Side-chain replacements in a nanobody designed against MlaB

The starting design is a 120-residue nanobody with no reliably predicted way of sitting on its target, the probable phospholipid ABC transporter-binding protein MlaB from Budviciaceae. Every structure and outcome here is computed, and none is measured.

Target sequence: MATASLSQQSADGVVTLSGDLNRETLMPLWTARHSLMASDVHTLDVAGLERVDSPGLAMLVYLLDESSAKGHSVRLSGMTEKLQSLIALYNLQQIIQPYLLSQADGL

Starting nanobody: QLQLVESGGGLVQAGGSLRLSCTASGFTMLMGWFRQGPGKEREFVASIDLDDGSTYYADSVKGRFTISRDNAKNTLYLQMNSLKSEDTAVYYCAASYVPSGPEEDDFQYWGKGTRVTVSS

Here is the predicted structure of the unmutated complex.
């Protein structure tokens, strides 16, 4: 059976997450939580996340909130319909929406 | 930032009961209670993992305290029964976005605390 895995890449101010983001796979992100979103990071790209559960969503919210609290402008990019549904299930639209609005500047 | 507001502290006789509440302003997957008695370091009391509902208790409170959560209200409760004078402390609500262990360093956000005094 396939083992759940998460991959992370950092380039050109973009942190890209791919694969499964769940209770098991999030721990490396949690360990690095204070340094992962460096001051030059402007985008957290989640288009490659195939599966996200509730702890995985909490990890994403933490990264965005921590970056914003440090005064960094970070955009959440690649929001899937599945991830939107999970956010709606937990009533997190108001918390997430400021990070989606940064996307409008790119048009 | 996640904000936590405790309530329900007060004066109670030994053997009595008290229920503490803590309301969180946002999403979290781990919540818990710590306490700091007079002249003591802050110590773990109880926690609940909001993903799977697992509860954890310090040995000194097992069987007397019950932690629970109302997810619809985003509110954490600590039911304290059979209170003893050594339970006198300021009780702090604590939270993390991510489930982790019961260590103080595993909790990222803290309330201001609510005072519980148990008199003999």
């Amino acid at each position: 059976m396939a083992t759940a895995s998460l991959s992370q890449q950092s380039a050109d101010g973009v942190v890209t997450l791919s694969g499964d983001l769940n209770r098991e796979t999030l721990m490396p992100l949690w360990t690095a939580r204070h340094s992962l979103m460096a001051s030059d990071v402007h985008t957290l790209d989640v288009a490659g996340l195939e599966r996200v559960d509730s702890p995985g969503l909490a990890m994403l919210v933490y990264l965005l909130d921590e970056s914003s609290a440090k005064g960094h402008s970070v955009r959440l990019s690649g929001m899937t319909e599945k991830l939107q549904s999970l956010i709606a299930l937990y009533n997190l639209q108001q918390i997430i929406q400021p990070y989606l609005l940064s996307q409008a500047d790119g048009l | 930032q996640l904000q936590l507001v405790e309530s329900g502290g007060g004066l109670v006789q030994a053997g009595g009961s008290l229920r503490l509440s803590c309301t969180a302003s946002g999403f979290t997957m781990l919540m818990g209670w710590f306490r700091q008695g007079p002249g003591k370091e802050r110590e773990f009391v109880a926690s609940i993992d909001l993903d799977d509902g697992s509860t954890y208790y310090a040995d000194s409170v097992k069987g007397r305290f019950t932690i629970s959560r109302d997810n619809a209200k985003n509110t954490l409760y600590l039911q304290m029964n059979s209170l003893k004078s050594e339970d006198t402390a300021v009780y702090y609500c604590a939270a993390s976005y991510v489930p982790s262990g019961p260590e103080e360093d595993d909790f990222q956000y803290w309330g201001k605390g609510t005072r519980v005094t148990v008199s003999s």

Numbering runs sequentially along each chain and follows no antibody scheme.

1. What does Q108R do, placing a positive charge late in the binder's CDR3 loop? It is predicted to be deleterious, so the starting design remains the current lead. Neither version settles into a dependable pose, which leaves no contacts to explain the difference.

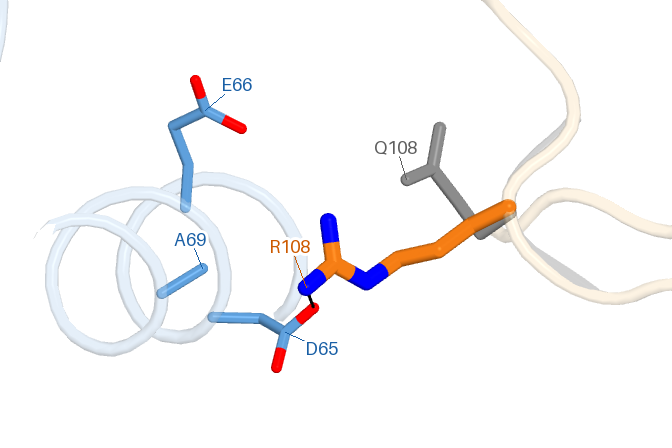
Q108R near target D65, E66 and A69, with the old binder laid onto the new pose, the old side chain gray, the new one orange and target residues blue. Dashes in these pictures mark polar contacts in a single prediction; the discussion ignores those that don't recur across predictions.

2. What about S100V, exchanging a small polar side chain for a hydrophobic one in mid-CDR3? This replacement is predicted to stabilize the complex greatly, and the variant becomes the current lead. A well-defined pose appears, with the valine against the target's helical residues M27 and W30. These nonpolar side chains probably suit methyl groups better than a hydroxyl.

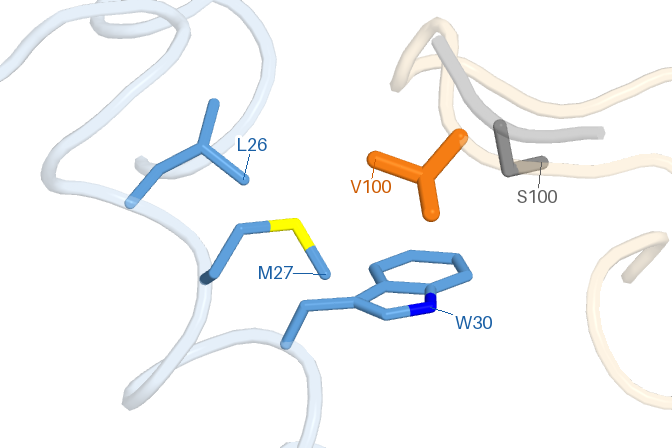
S100V beside target L26, M27 and W30.

3. How does the binder fare when D106S removes a negative charge from CDR3? The change is predicted to be beneficial and is carried forward. The aspartate touches target W30 and forms a salt bridge with target R33, while serine keeps only the W30 contact. Holding a charge against an aromatic ring may cost more than the salt bridge repays.

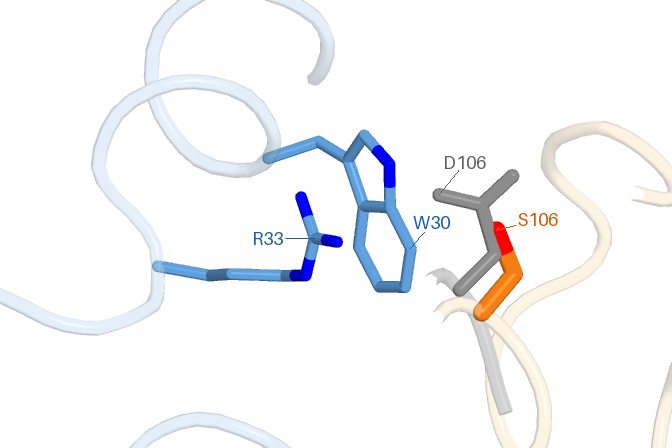
D106S with target W30 and R33.

4. Does one more carbon, through V100I, make a difference? It is predicted to be neutral, and valine stays. Isoleucine retains the contacts with target M27 and W30 and also reaches L26, so touching more of the target does not by itself improve a design.

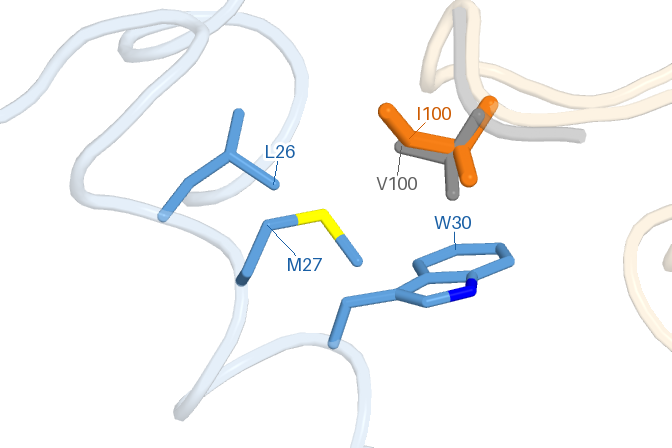
V100I beside target L26, M27 and W30.

5. What follows from M29L, in the binder's CDR1 loop? Leucine is predicted to stabilize the complex and joins the current lead. Methionine lies against S54 and A58 on a target helix, whereas leucine meets only S54. The contacts do not explain the gain, though a less flexible side chain may lose less freedom on binding.

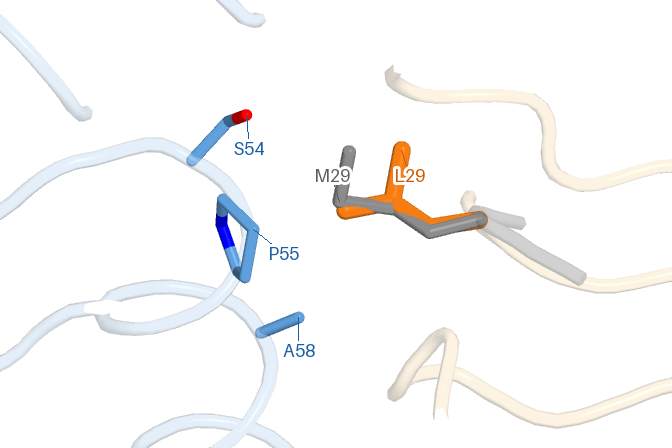
M29L with target S54, P55 and A58.

6. How does an aromatic ring serve in CDR3, as Q108Y? The variant is predicted to be strongly deleterious and is set aside. Glutamine touches only target Y62. Tyrosine contacts target W30, R33, H34 and Y62, hydrogen bonding to the last three, but binder V98 loses target Y62 and binder V100 loses target M27. The ring seems to make its contacts at the expense of the loop's existing fit.

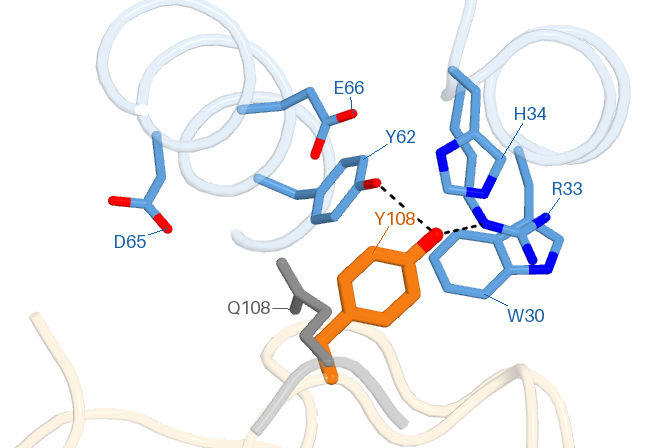
Q108Y among target W30, R33, H34, Y62, D65 and E66.

7. What happens when V98F enlarges a hydrophobic residue in CDR3? It is predicted to destabilize the complex severely. Valine nestles among the target's helical residues L26, W30, A58, M59 and Y62, while the phenylalanine variant cannot be placed with confidence. The pocket is probably too snug for a ring, and valine is retained.

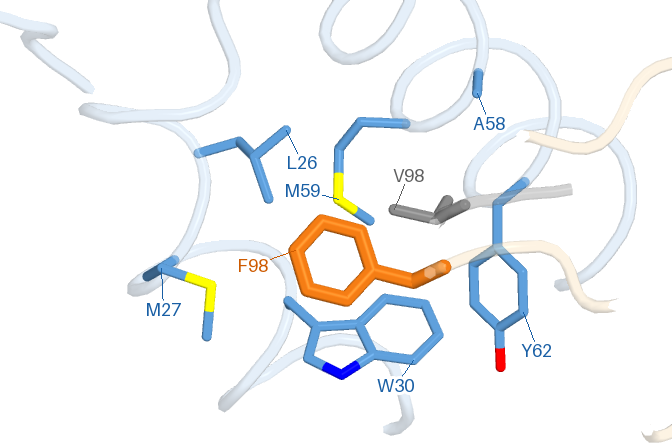
V98F among target L26, M27, W30, A58, M59 and Y62.

8. And if L29Y brings a ring into CDR1? The predicted effect is highly deleterious, so leucine remains. Its contact with target S54 gives way to an uncertain pose, perhaps because tyrosine is too bulky to lie against that helix.

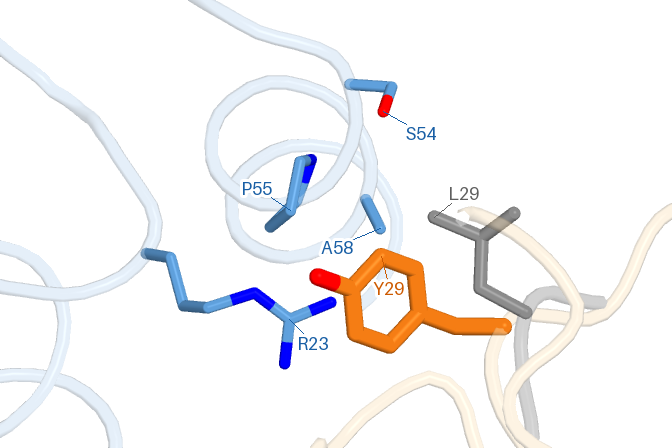
L29Y, with the variant laid onto the earlier design's pose, near target R23, S54, P55 and A58.

9. Where does V100F take the design? Phenylalanine is predicted to destabilize the complex sharply and is not kept. Valine rests on target M27 and W30, but with the ring no trustworthy arrangement emerges. Since isoleucine is tolerated and serine does poorly, this site appears to favor a medium-sized aliphatic group.

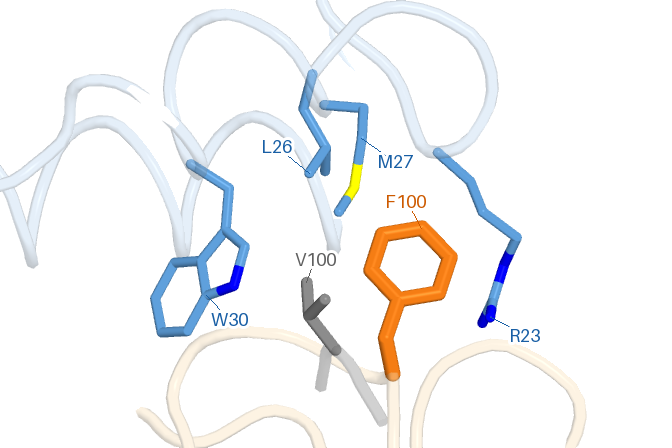
V100F near target R23, L26, M27 and W30.

10. What does the smaller, more polar replacement L29T bring? It is predicted to be very deleterious, and the current lead stands. Leucine meets target S54, whereas threonine leaves the docking unresolved, possibly because it offers less reach and less nonpolar surface.

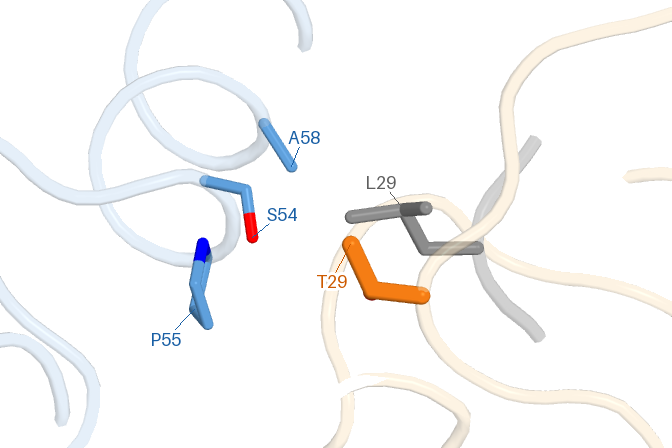
L29T with target S54, P55 and A58.

11. How is the largest side chain received, in Q108W? A large destabilization is predicted. Glutamine lies against target Y62, but tryptophan yields no dependable pose. With arginine and tyrosine also faring worse, the position seems to prefer a modest, uncharged side chain, and glutamine stays.

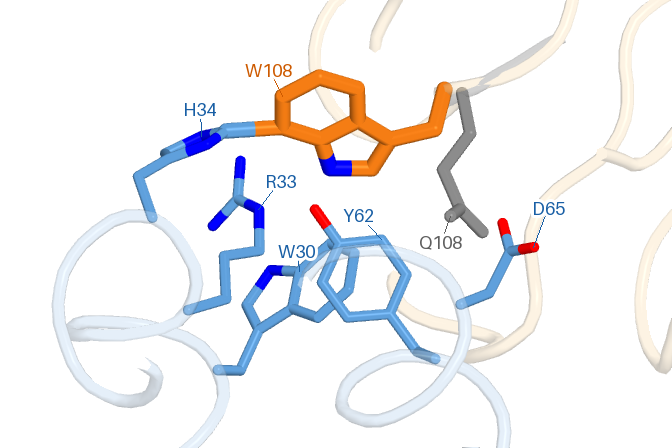
Q108W among target W30, R33, H34, Y62 and D65.

12. What if S96G removes a side chain near the start of CDR3? This is predicted to be beneficial, and the variant becomes the current lead. Serine only grazes target W30, and glycine makes no consistent contact. Elsewhere, binder F27 gains packing with target V61, and binder Y97 and D105 gain hydrogen bonds to target D65 and H34, respectively, although binder V100 loses target M27. Glycine's backbone freedom may let its neighbours settle more favorably.

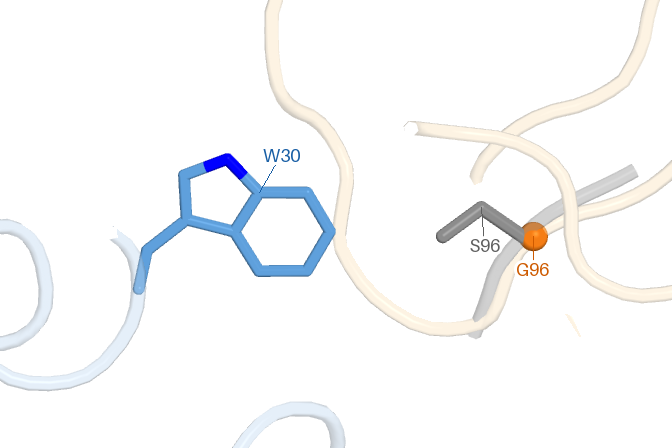
S96G near target W30.

13. How does L29T behave with G96 now in place? Again it is predicted to destabilize the complex greatly, and it is dropped. Leucine now touches both S54 and A58 of the target, while the threonine variant has no clear placement. The altered CDR3 apparently cannot compensate.

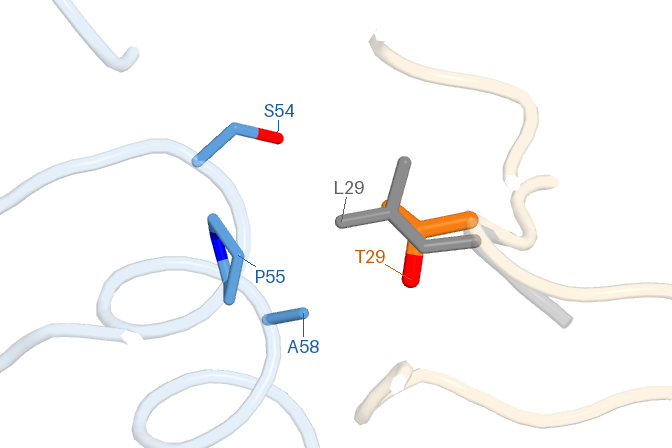
L29T beside target S54, P55 and A58.

14. What comes of exchanging a CDR3 proline through P99L? The replacement is predicted to be severely deleterious, so proline is kept. It fits against target R23 and P55, and its backbone hydrogen bonds to R23, a loop residue. With leucine the pose becomes uncertain, suggesting that proline's ring holds the backbone in a useful shape.

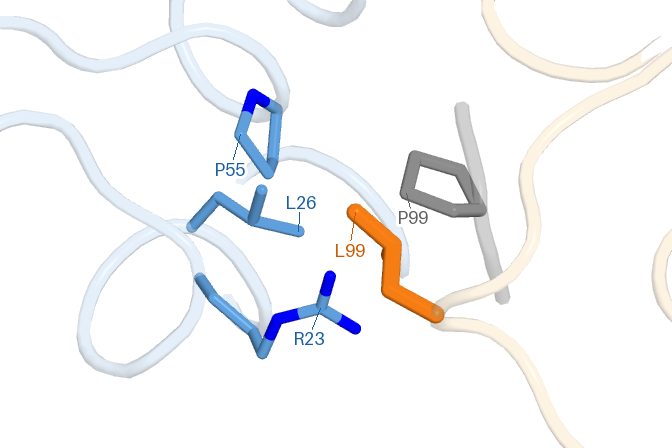
P99L with target R23, L26 and P55.

15. How does L29V compare, shorter than leucine but still nonpolar? Valine is predicted to be strongly destabilizing and is not adopted. Leucine's packing with target S54 and A58 is replaced by an ill-defined pose. Valine resembles threonine in shape but has no hydroxyl, so polarity alone is unlikely to explain threonine's result.

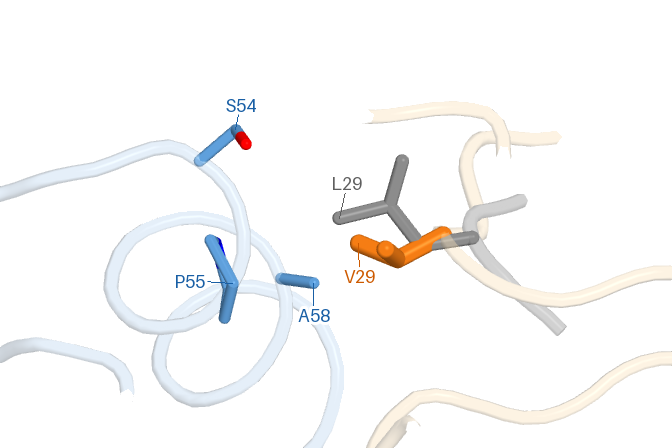
L29V beside target S54, P55 and A58.

16. What does a flexible, charged side chain do in P99K? It is predicted to destabilize the complex heavily, and proline again remains. The contacts with target R23 and P55 have no reliable counterpart in the variant. Lysine might repel R23, but uncharged leucine also does badly, making the loss of proline's shape the likelier shared cause.

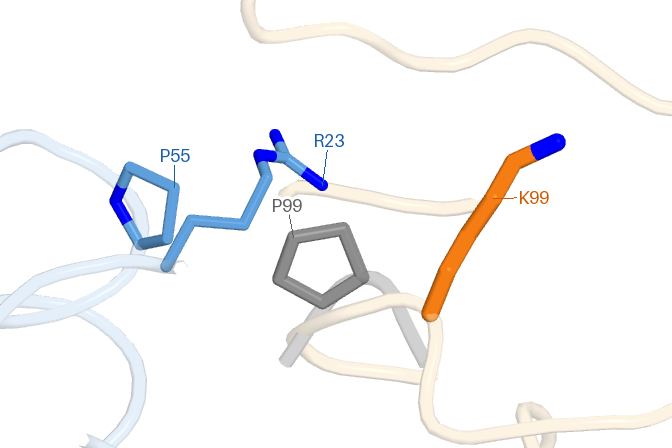
P99K with target R23 and P55.

17. What is the effect of reversing a charge in the binder's CDR2 loop with D52R? It is predicted to be about neutral, leaving the current lead unchanged. Aspartate forms a salt bridge with target R23. Arginine lies against R23 despite their like charges, and binder F27 loses target V61. The contacts do not account for this tolerance, though binder D49 and D51 may supply enough negative charge nearby.

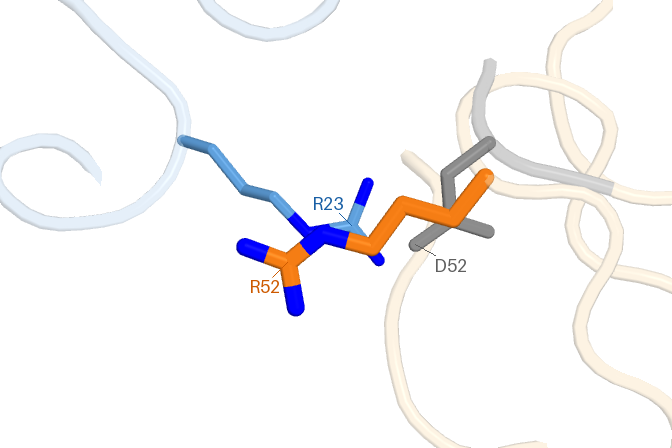
D52R beside target R23.

18. Does moving a branch point matter, as in L29I? The variant is predicted to be highly deleterious, and leucine is retained. Leucine contacts target S54 and A58, but its isomer gives no convincing pose. Isoleucine, valine and threonine all branch next to the backbone, unlike leucine and methionine, so that early branch is a plausible source of trouble.

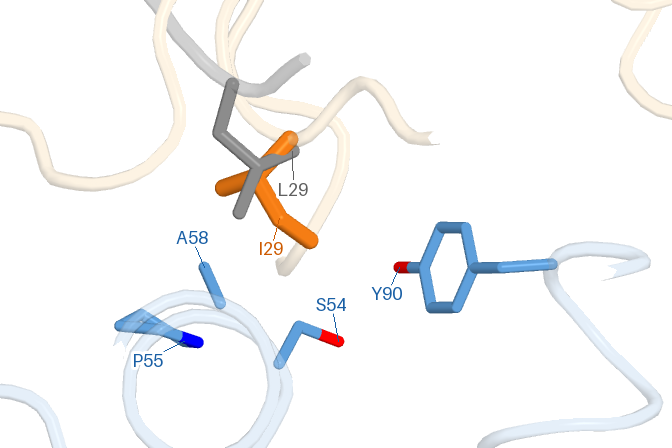
L29I near target S54, P55, A58 and Y90.

The best design overall combines M29L, S96G, S100V and D106S. It is predicted to form a far more stable complex than the starting design, with a confidently modelled interface.

Final nanobody: QLQLVESGGGLVQAGGSLRLSCTASGFTLLMGWFRQGPGKEREFVASIDLDDGSTYYADSVKGRFTISRDNAKNTLYLQMNSLKSEDTAVYYCAAGYVPVGPEEDSFQYWGKGTRVTVSS

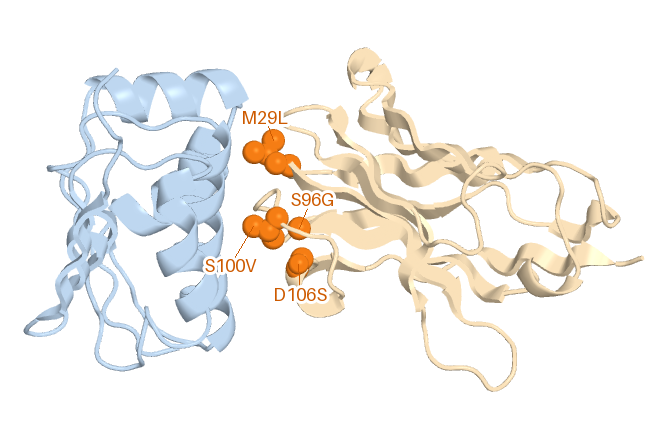
The whole final complex, with the target pale blue, the binder pale orange and the side chains that differ from the start as orange spheres.

What, then, does this target want from a binder? The predictions favor closely fitted hydrophobic side chains against its helices. Binder V98 sits among target L26, W30, A58, M59 and Y62, while valine or isoleucine at binder position 100 covers target W30. From CDR1, L29 meets target S54 and A58, and F27 lies against target A58, V61, Y90 and L92. Proline is favored at binder position 99, glycine at 96, serine at 106 and glutamine at 108.

Polar partners surround this core. Binder D49, D51 and D52 pair with target R23, binder D105 engages target R33 and H34, and binder Y97 and Y109 hydrogen bond to target D65. Of these binder residues only D52 is varied, and its charge appears dispensable. The predictions argue against aromatic rings at binder positions 29, 98, 100 and 108, arginine at 108, branching next to the backbone at 29, and giving up the proline at 99.